User: How does this starting antibody Fv sit on its target, the GIY-YIG domain of UvrABC system protein C from Helicobacter hepaticus?

Target: TQSGIYQFFDNEDTLLYVGKAKNLKNRIKSYLSIENKHIVPKNNLSPRIALMVSQITRIHTLLTNNEQDALILENSLIKSLKPKYNI

Starting design: VH: QVQLVQSGAEVKKPGASVKVSCKASGYTFTDHRIHWVRQAPGQGLEWMGRINPNYGNTKYAPRLQDRVTMTRDTSTSTVYMELSSLRSEDTAVYYCARDQGKSQPLAYWGQGTTVTVSS VL: DVVMTQSPLSLPVTLGQPASISCKSSQSLENLFGYTYLNWFQQRPGQSPRRLIYELDSRDSGVPDRFSGSGSGTDFTLKISRVEAEDVGVYYCMQRWGAPKTFGQGTRLEIK

Advisor: VL CDR1 lies against the target's helical L24, K25, I28 and K29 and nearby strand residues, while VL CDR3 meets target R58 and H60. VL CDR2 reaches target K37, and the VH loops gather mainly around the target loop of N11, E12 and D13. Numbering runs sequentially along each chain. All structures and changes in binding described here are predictions, not measurements.

User: VL W97 rests on target H60, and its backbone hydrogen-bonds to R58 and H60. Does VL W97Y tighten or loosen the modelled complex?

Advisor: It loosens the modelled complex, so tryptophan stays. No reliable pose emerges, but the smaller ring may fit this strand less well.

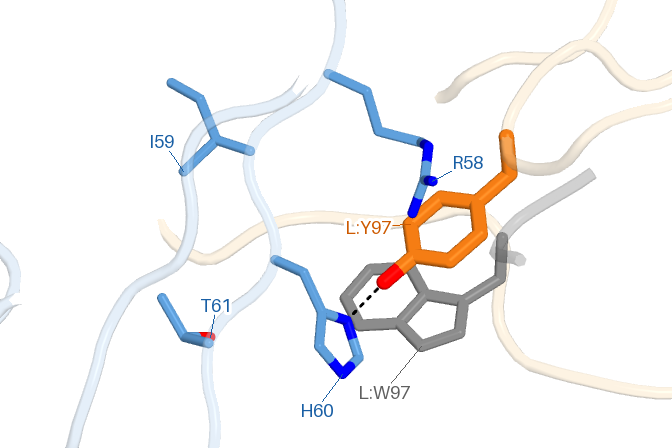
VL W97Y beside target R58 and H60, with the old side chain gray, the new one orange and target residues blue. These views use one predicted model apiece and draw its polar contacts as dashes; the description keeps to bonds found in a majority of the models.

User: VL F33 packs against target K25, I28, K29 and I34. Does VL F33W give better affinity than the starting design has?

Advisor: No, predicted affinity is poorer. The variant's placement is uncertain, though the larger indole could crowd the space between helix and strand.

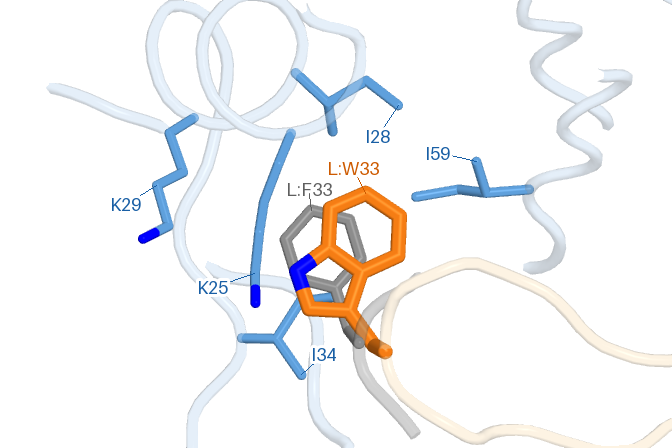
VL F33W with target K25, I28, K29 and I34.

User: VH N52 lies against target E12 and hydrogen-bonds to it. With VH N52W, does the binder hold on any differently?

Advisor: Yes, it is predicted to lose hold. There is no dependable structure, but a bulky ring probably cannot reproduce the small amide's bond to the glutamate.

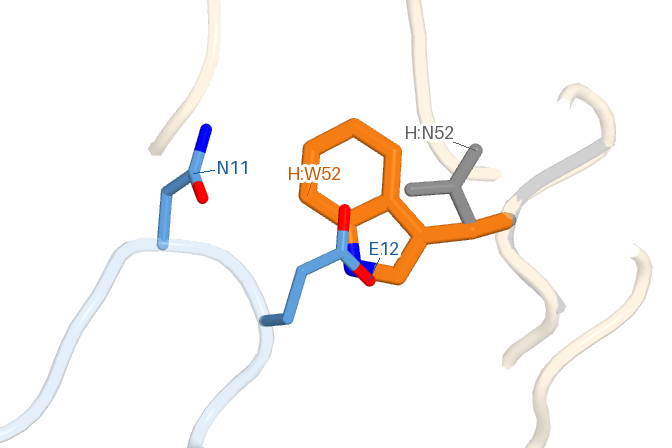
VH N52W laid onto the earlier design's pose, near target N11 and E12.

User: What does VL W97Q do to the complex, replacing the ring on target H60 with an amide?

Advisor: The computed complex loosens, and its contacts are unclear. Glutamine can form hydrogen bonds but lacks the broad, flat face that may matter here.

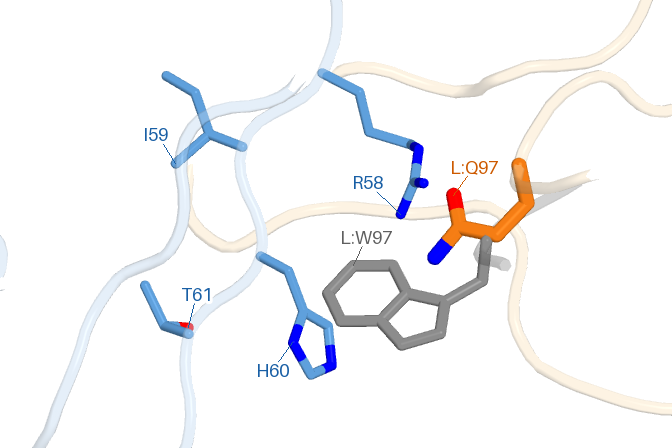
VL W97Q along target R58 to T61.

User: VH K59 touches target D13, and VL W97 covers target H60. Does VH K59Y + VL W97T improve affinity?

Advisor: No, expected affinity falls, with no trustworthy pose. Losing a positive charge near the aspartate or losing the indole could each hurt, and this variant cannot separate them.

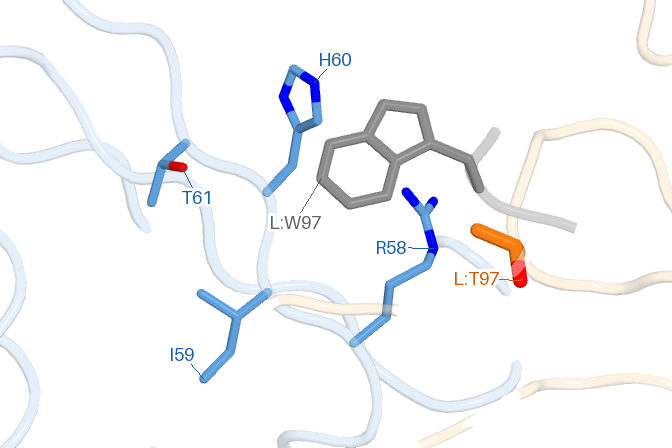
VL W97T with target R58, I59, H60 and T61.

User: VL L32 nestles against target L24, K25 and T61. If we swap in VL L32D, does the hold change?

Advisor: Yes, the predicted hold weakens. The geometry is unresolved, but partly burying a carboxylate beside target L24 probably costs more than any attraction to K25 repays.

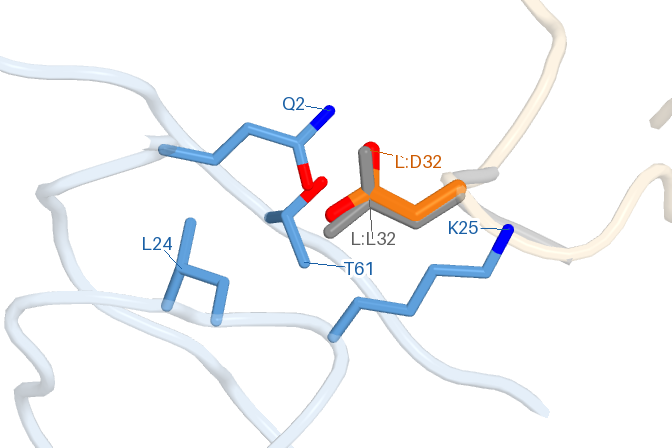
VL L32D laid onto the earlier design's pose, beside target L24, K25 and T61.

User: VL D57 only grazes target K37. Is the complex tighter or looser with VL D57W?

Advisor: It is looser in the model, which settles on no clear arrangement. The aspartate may attract the lysine even with little contact, or tryptophan may simply be too large.

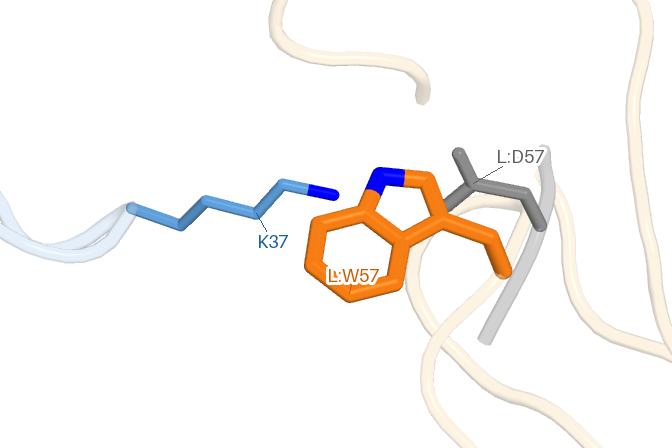
VL D57W near target K37.

User: VL F33S removes the ring lying against target K25, I28, K29 and I34. Is affinity any better?

Advisor: No, computed affinity is poorer. The new contacts cannot be assigned, but a short, polar serine would likely leave the target's isoleucines uncovered.

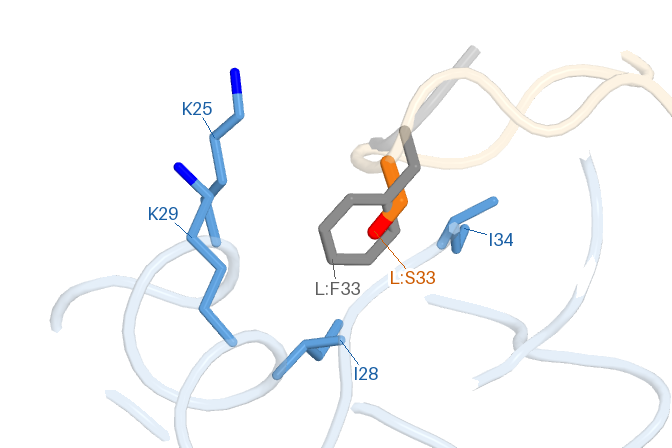
VL F33S facing target K25, I28, K29 and I34.

User: VL W97L puts an aliphatic side chain where the indole meets target H60. Does the binder hold on differently?

Advisor: Yes, it loses hold in the prediction and has no well-defined pose. Hydrophobicity alone seems insufficient here. The starting design remains the best design so far.

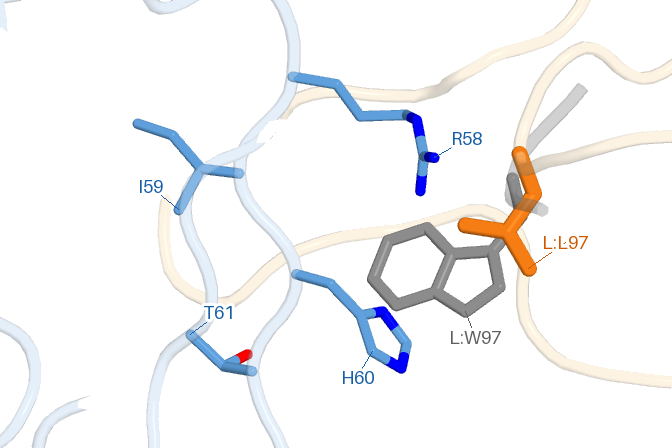
VL W97L beside target R58 and H60.

User: VL L32I reshapes the side chain touching target L24, K25 and T61. Does that tighten or loosen the complex?

Advisor: It tightens the modelled complex and is carried forward. Isoleucine touches the same residues, while VH K102 loses its contact with target N11. Branching closer to the backbone may improve the fit, though the contacts do not explain the gain.

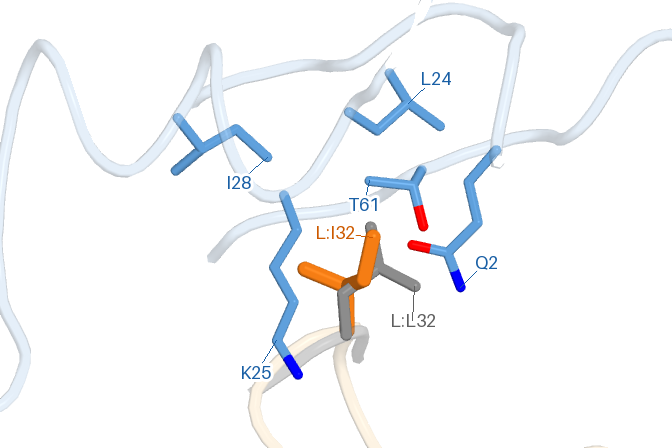
VL L32I with target L24, K25 and T61.

User: VL F33 still meets target K25, I28, K29 and I34, while VL Y37 leans on target R58 and hydrogen-bonds to the I59 backbone. Does VL F33Y + VL Y37V give better affinity than the best design so far?

Advisor: No, predicted affinity is far poorer, with no reliable pose. A hydroxyl among nonpolar groups could be costly, and valine cannot make tyrosine's side-chain hydrogen bond. Neither mutation can be blamed alone.

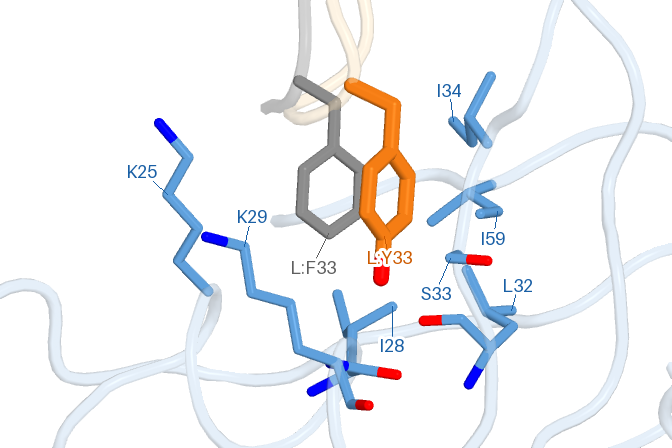
VL F33Y laid onto the earlier design's pose, among target K25, I28, K29 and I34.

User: VH N52R replaces the amide bonded to target E12 with a positive charge. Does the hold change?

Advisor: Yes, the modelled hold is much weaker, and the placement is uncertain. As with tryptophan, the side chain may be too large for a spot that suits asparagine, despite the complementary charge.

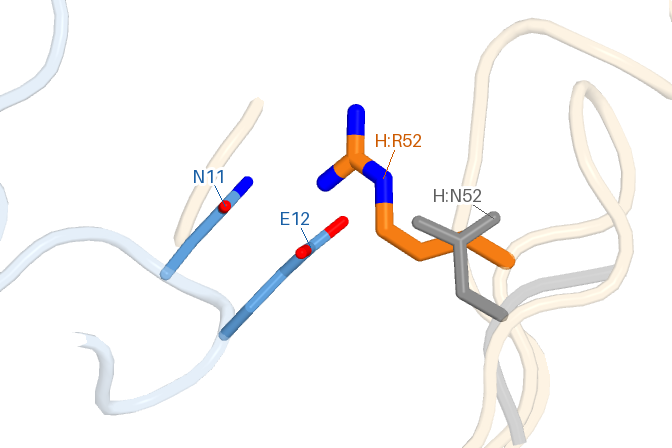
VH N52R near target N11 and E12.

User: VL F33L trades the ring against target K25, I28, K29 and I34 for a branched chain. Is the complex tighter or looser?

Advisor: It is predicted to be tighter, so the mutation joins VL L32I. Leucine keeps those partners, and VL Y35 picks up packing against target I34. Given the tryptophan and serine results, this site seems to prefer a medium-sized nonpolar group.

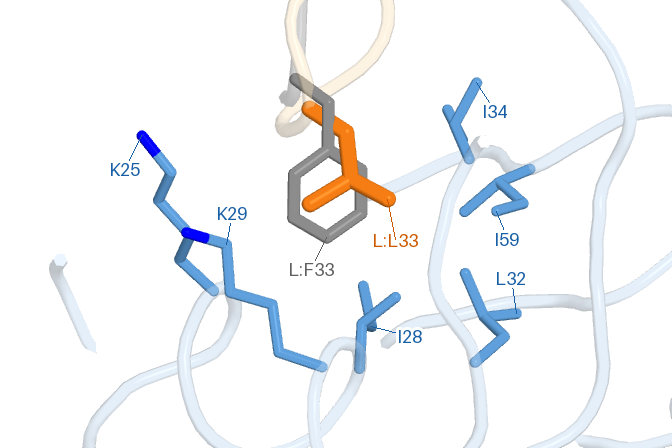
VL F33L among target K25, I28, K29 and I34.

User: VH N57 hydrogen-bonds to target E12. Does VH N57R raise affinity?

Advisor: No, computed affinity is about equal, and asparagine stays. Arginine merely brushes target E12 and T14, while VL Y37 gains a hydrogen bond to the target T57 backbone. The lost and gained bonds may offset each other.

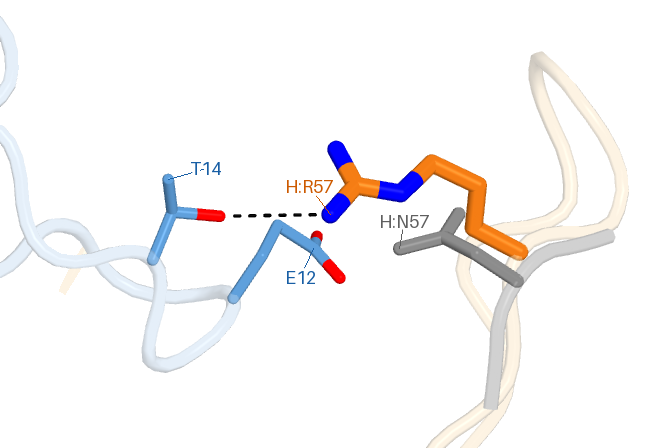
VH N57R with target E12 and T14.

User: In the best design so far, VL W97 has a side-chain hydrogen bond to target H60, besides its packing there and its backbone bonds to R58 and H60. Does VL W97Y alter the hold in this setting?

Advisor: Yes, the predicted hold drops sharply. Tyrosine keeps the backbone bonds and still lies on target H60, but the side-chain bond disappears. That suggests the indole places a hydrogen-bonding group where tyrosine cannot.

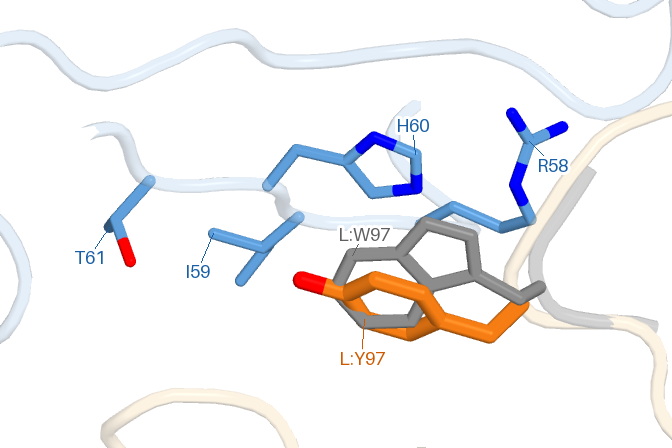
VL W97Y along target R58 to T61.

User: VH R33 touches target N11 and hydrogen-bonds to its backbone. Does VH R33L tighten or loosen the complex?

Advisor: It tightens the computed complex and is kept. Leucine packs against target N11 and E12, VL Y37 gains a bond to the target T57 backbone, and VH R50 loses a salt bridge with target E12. Compact packing may be worth more here than a flexible arginine's hydrogen bond.

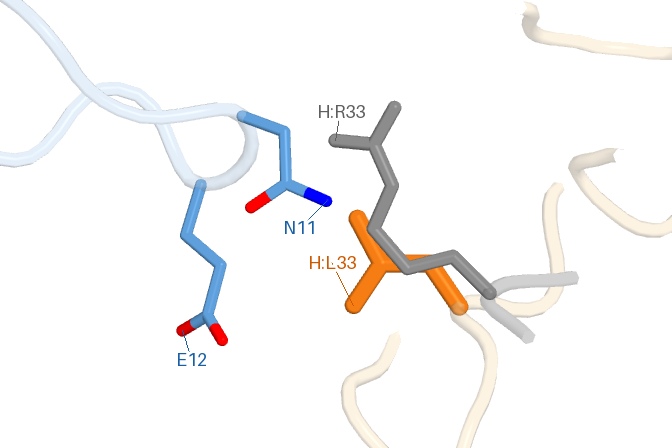
VH R33L beside target N11 and E12.

User: VL Y37 now bonds to the backbone of target T57 and I59 and rests on R58. Does VL Y37P improve affinity?

Advisor: No, expected affinity is far poorer. Proline makes no lasting target contact. VH S103 also loses target T57 and VL L33 loses target K25, although VH K102 gains contact with target T57. Proline lacks tyrosine's reach and hydroxyl, and it may distort the loop.

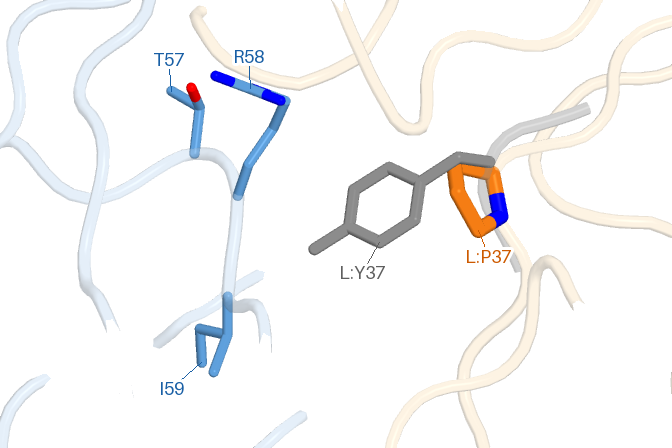
VL Y37P with target T57, R58 and I59.

User: VL S58 hydrogen-bonds to target K37, and VL R96 skims target T57 and R58. With VL S58G + VL R96Y, does the binder hold on differently?

Advisor: Yes, it is predicted to hold on better, and both mutations are kept. The glycine hardly meets target K37, and the tyrosine only grazes target R58, so their own contacts do not explain the gain. Glycine might let its loop adjust, and removing arginine might ease repulsion from target R58, but neither effect is isolated.

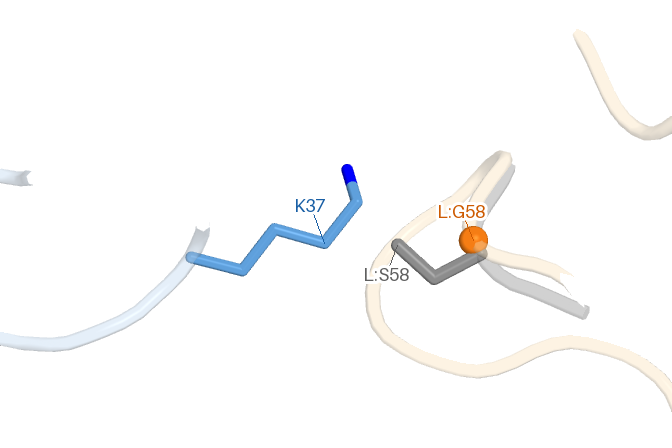
VL S58G near target K37.

User: Which design is best overall?

Advisor: It carries VH R33L + VL L32I + VL F33L + VL S58G + VL R96Y. Its predicted binding is far better than the start's, and its interface is modelled with confidence.

Final design: VH: QVQLVQSGAEVKKPGASVKVSCKASGYTFTDHLIHWVRQAPGQGLEWMGRINPNYGNTKYAPRLQDRVTMTRDTSTSTVYMELSSLRSEDTAVYYCARDQGKSQPLAYWGQGTTVTVSS VL: DVVMTQSPLSLPVTLGQPASISCKSSQSLENILGYTYLNWFQQRPGQSPRRLIYELDGRDSGVPDRFSGSGSGTDFTLKISRVEAEDVGVYYCMQYWGAPKTFGQGTRLEIK

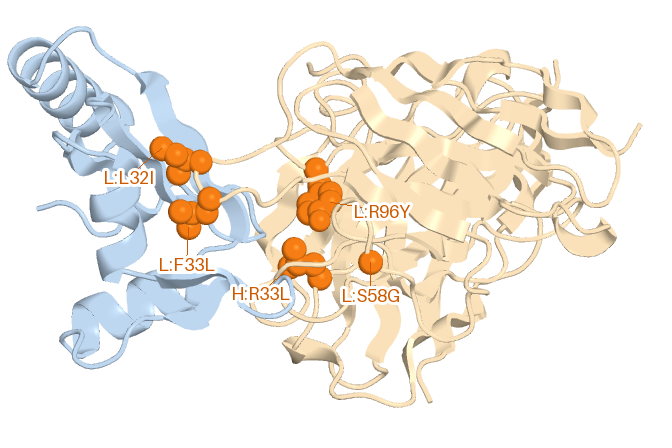
The whole final complex, with the target pale blue, the binder pale orange and side chains that differ from the start as orange spheres.

User: What does this target want from a binder?

Advisor: The predictions favor medium-sized aliphatic side chains against the target helix: VL I32 on target L24, K25 and T61, and VL L33 on target K25, I28, K29 and I34. Along the target strand from T57 to H60, they favor aromatics that both pack and hydrogen-bond, namely VL Y37 and VL W97.

Around target N11 and E12, the preferred arrangement combines nonpolar VH L33 with the small amide of VH N52. In the final model, VH R50 forms a salt bridge with target E12, while VL E55 and VL D57 form salt bridges with target K37. VL G58 and VL Y96 are supported only as a pair.

The predictions argue against bulky residues at VH 52, aspartate at VL 32, very large or small polar residues at VL 33, proline at VL 37, tryptophan at VL 57, and replacing VL W97. Overall, they favor side chains that fit the local shape over ones that merely offer an opposite charge.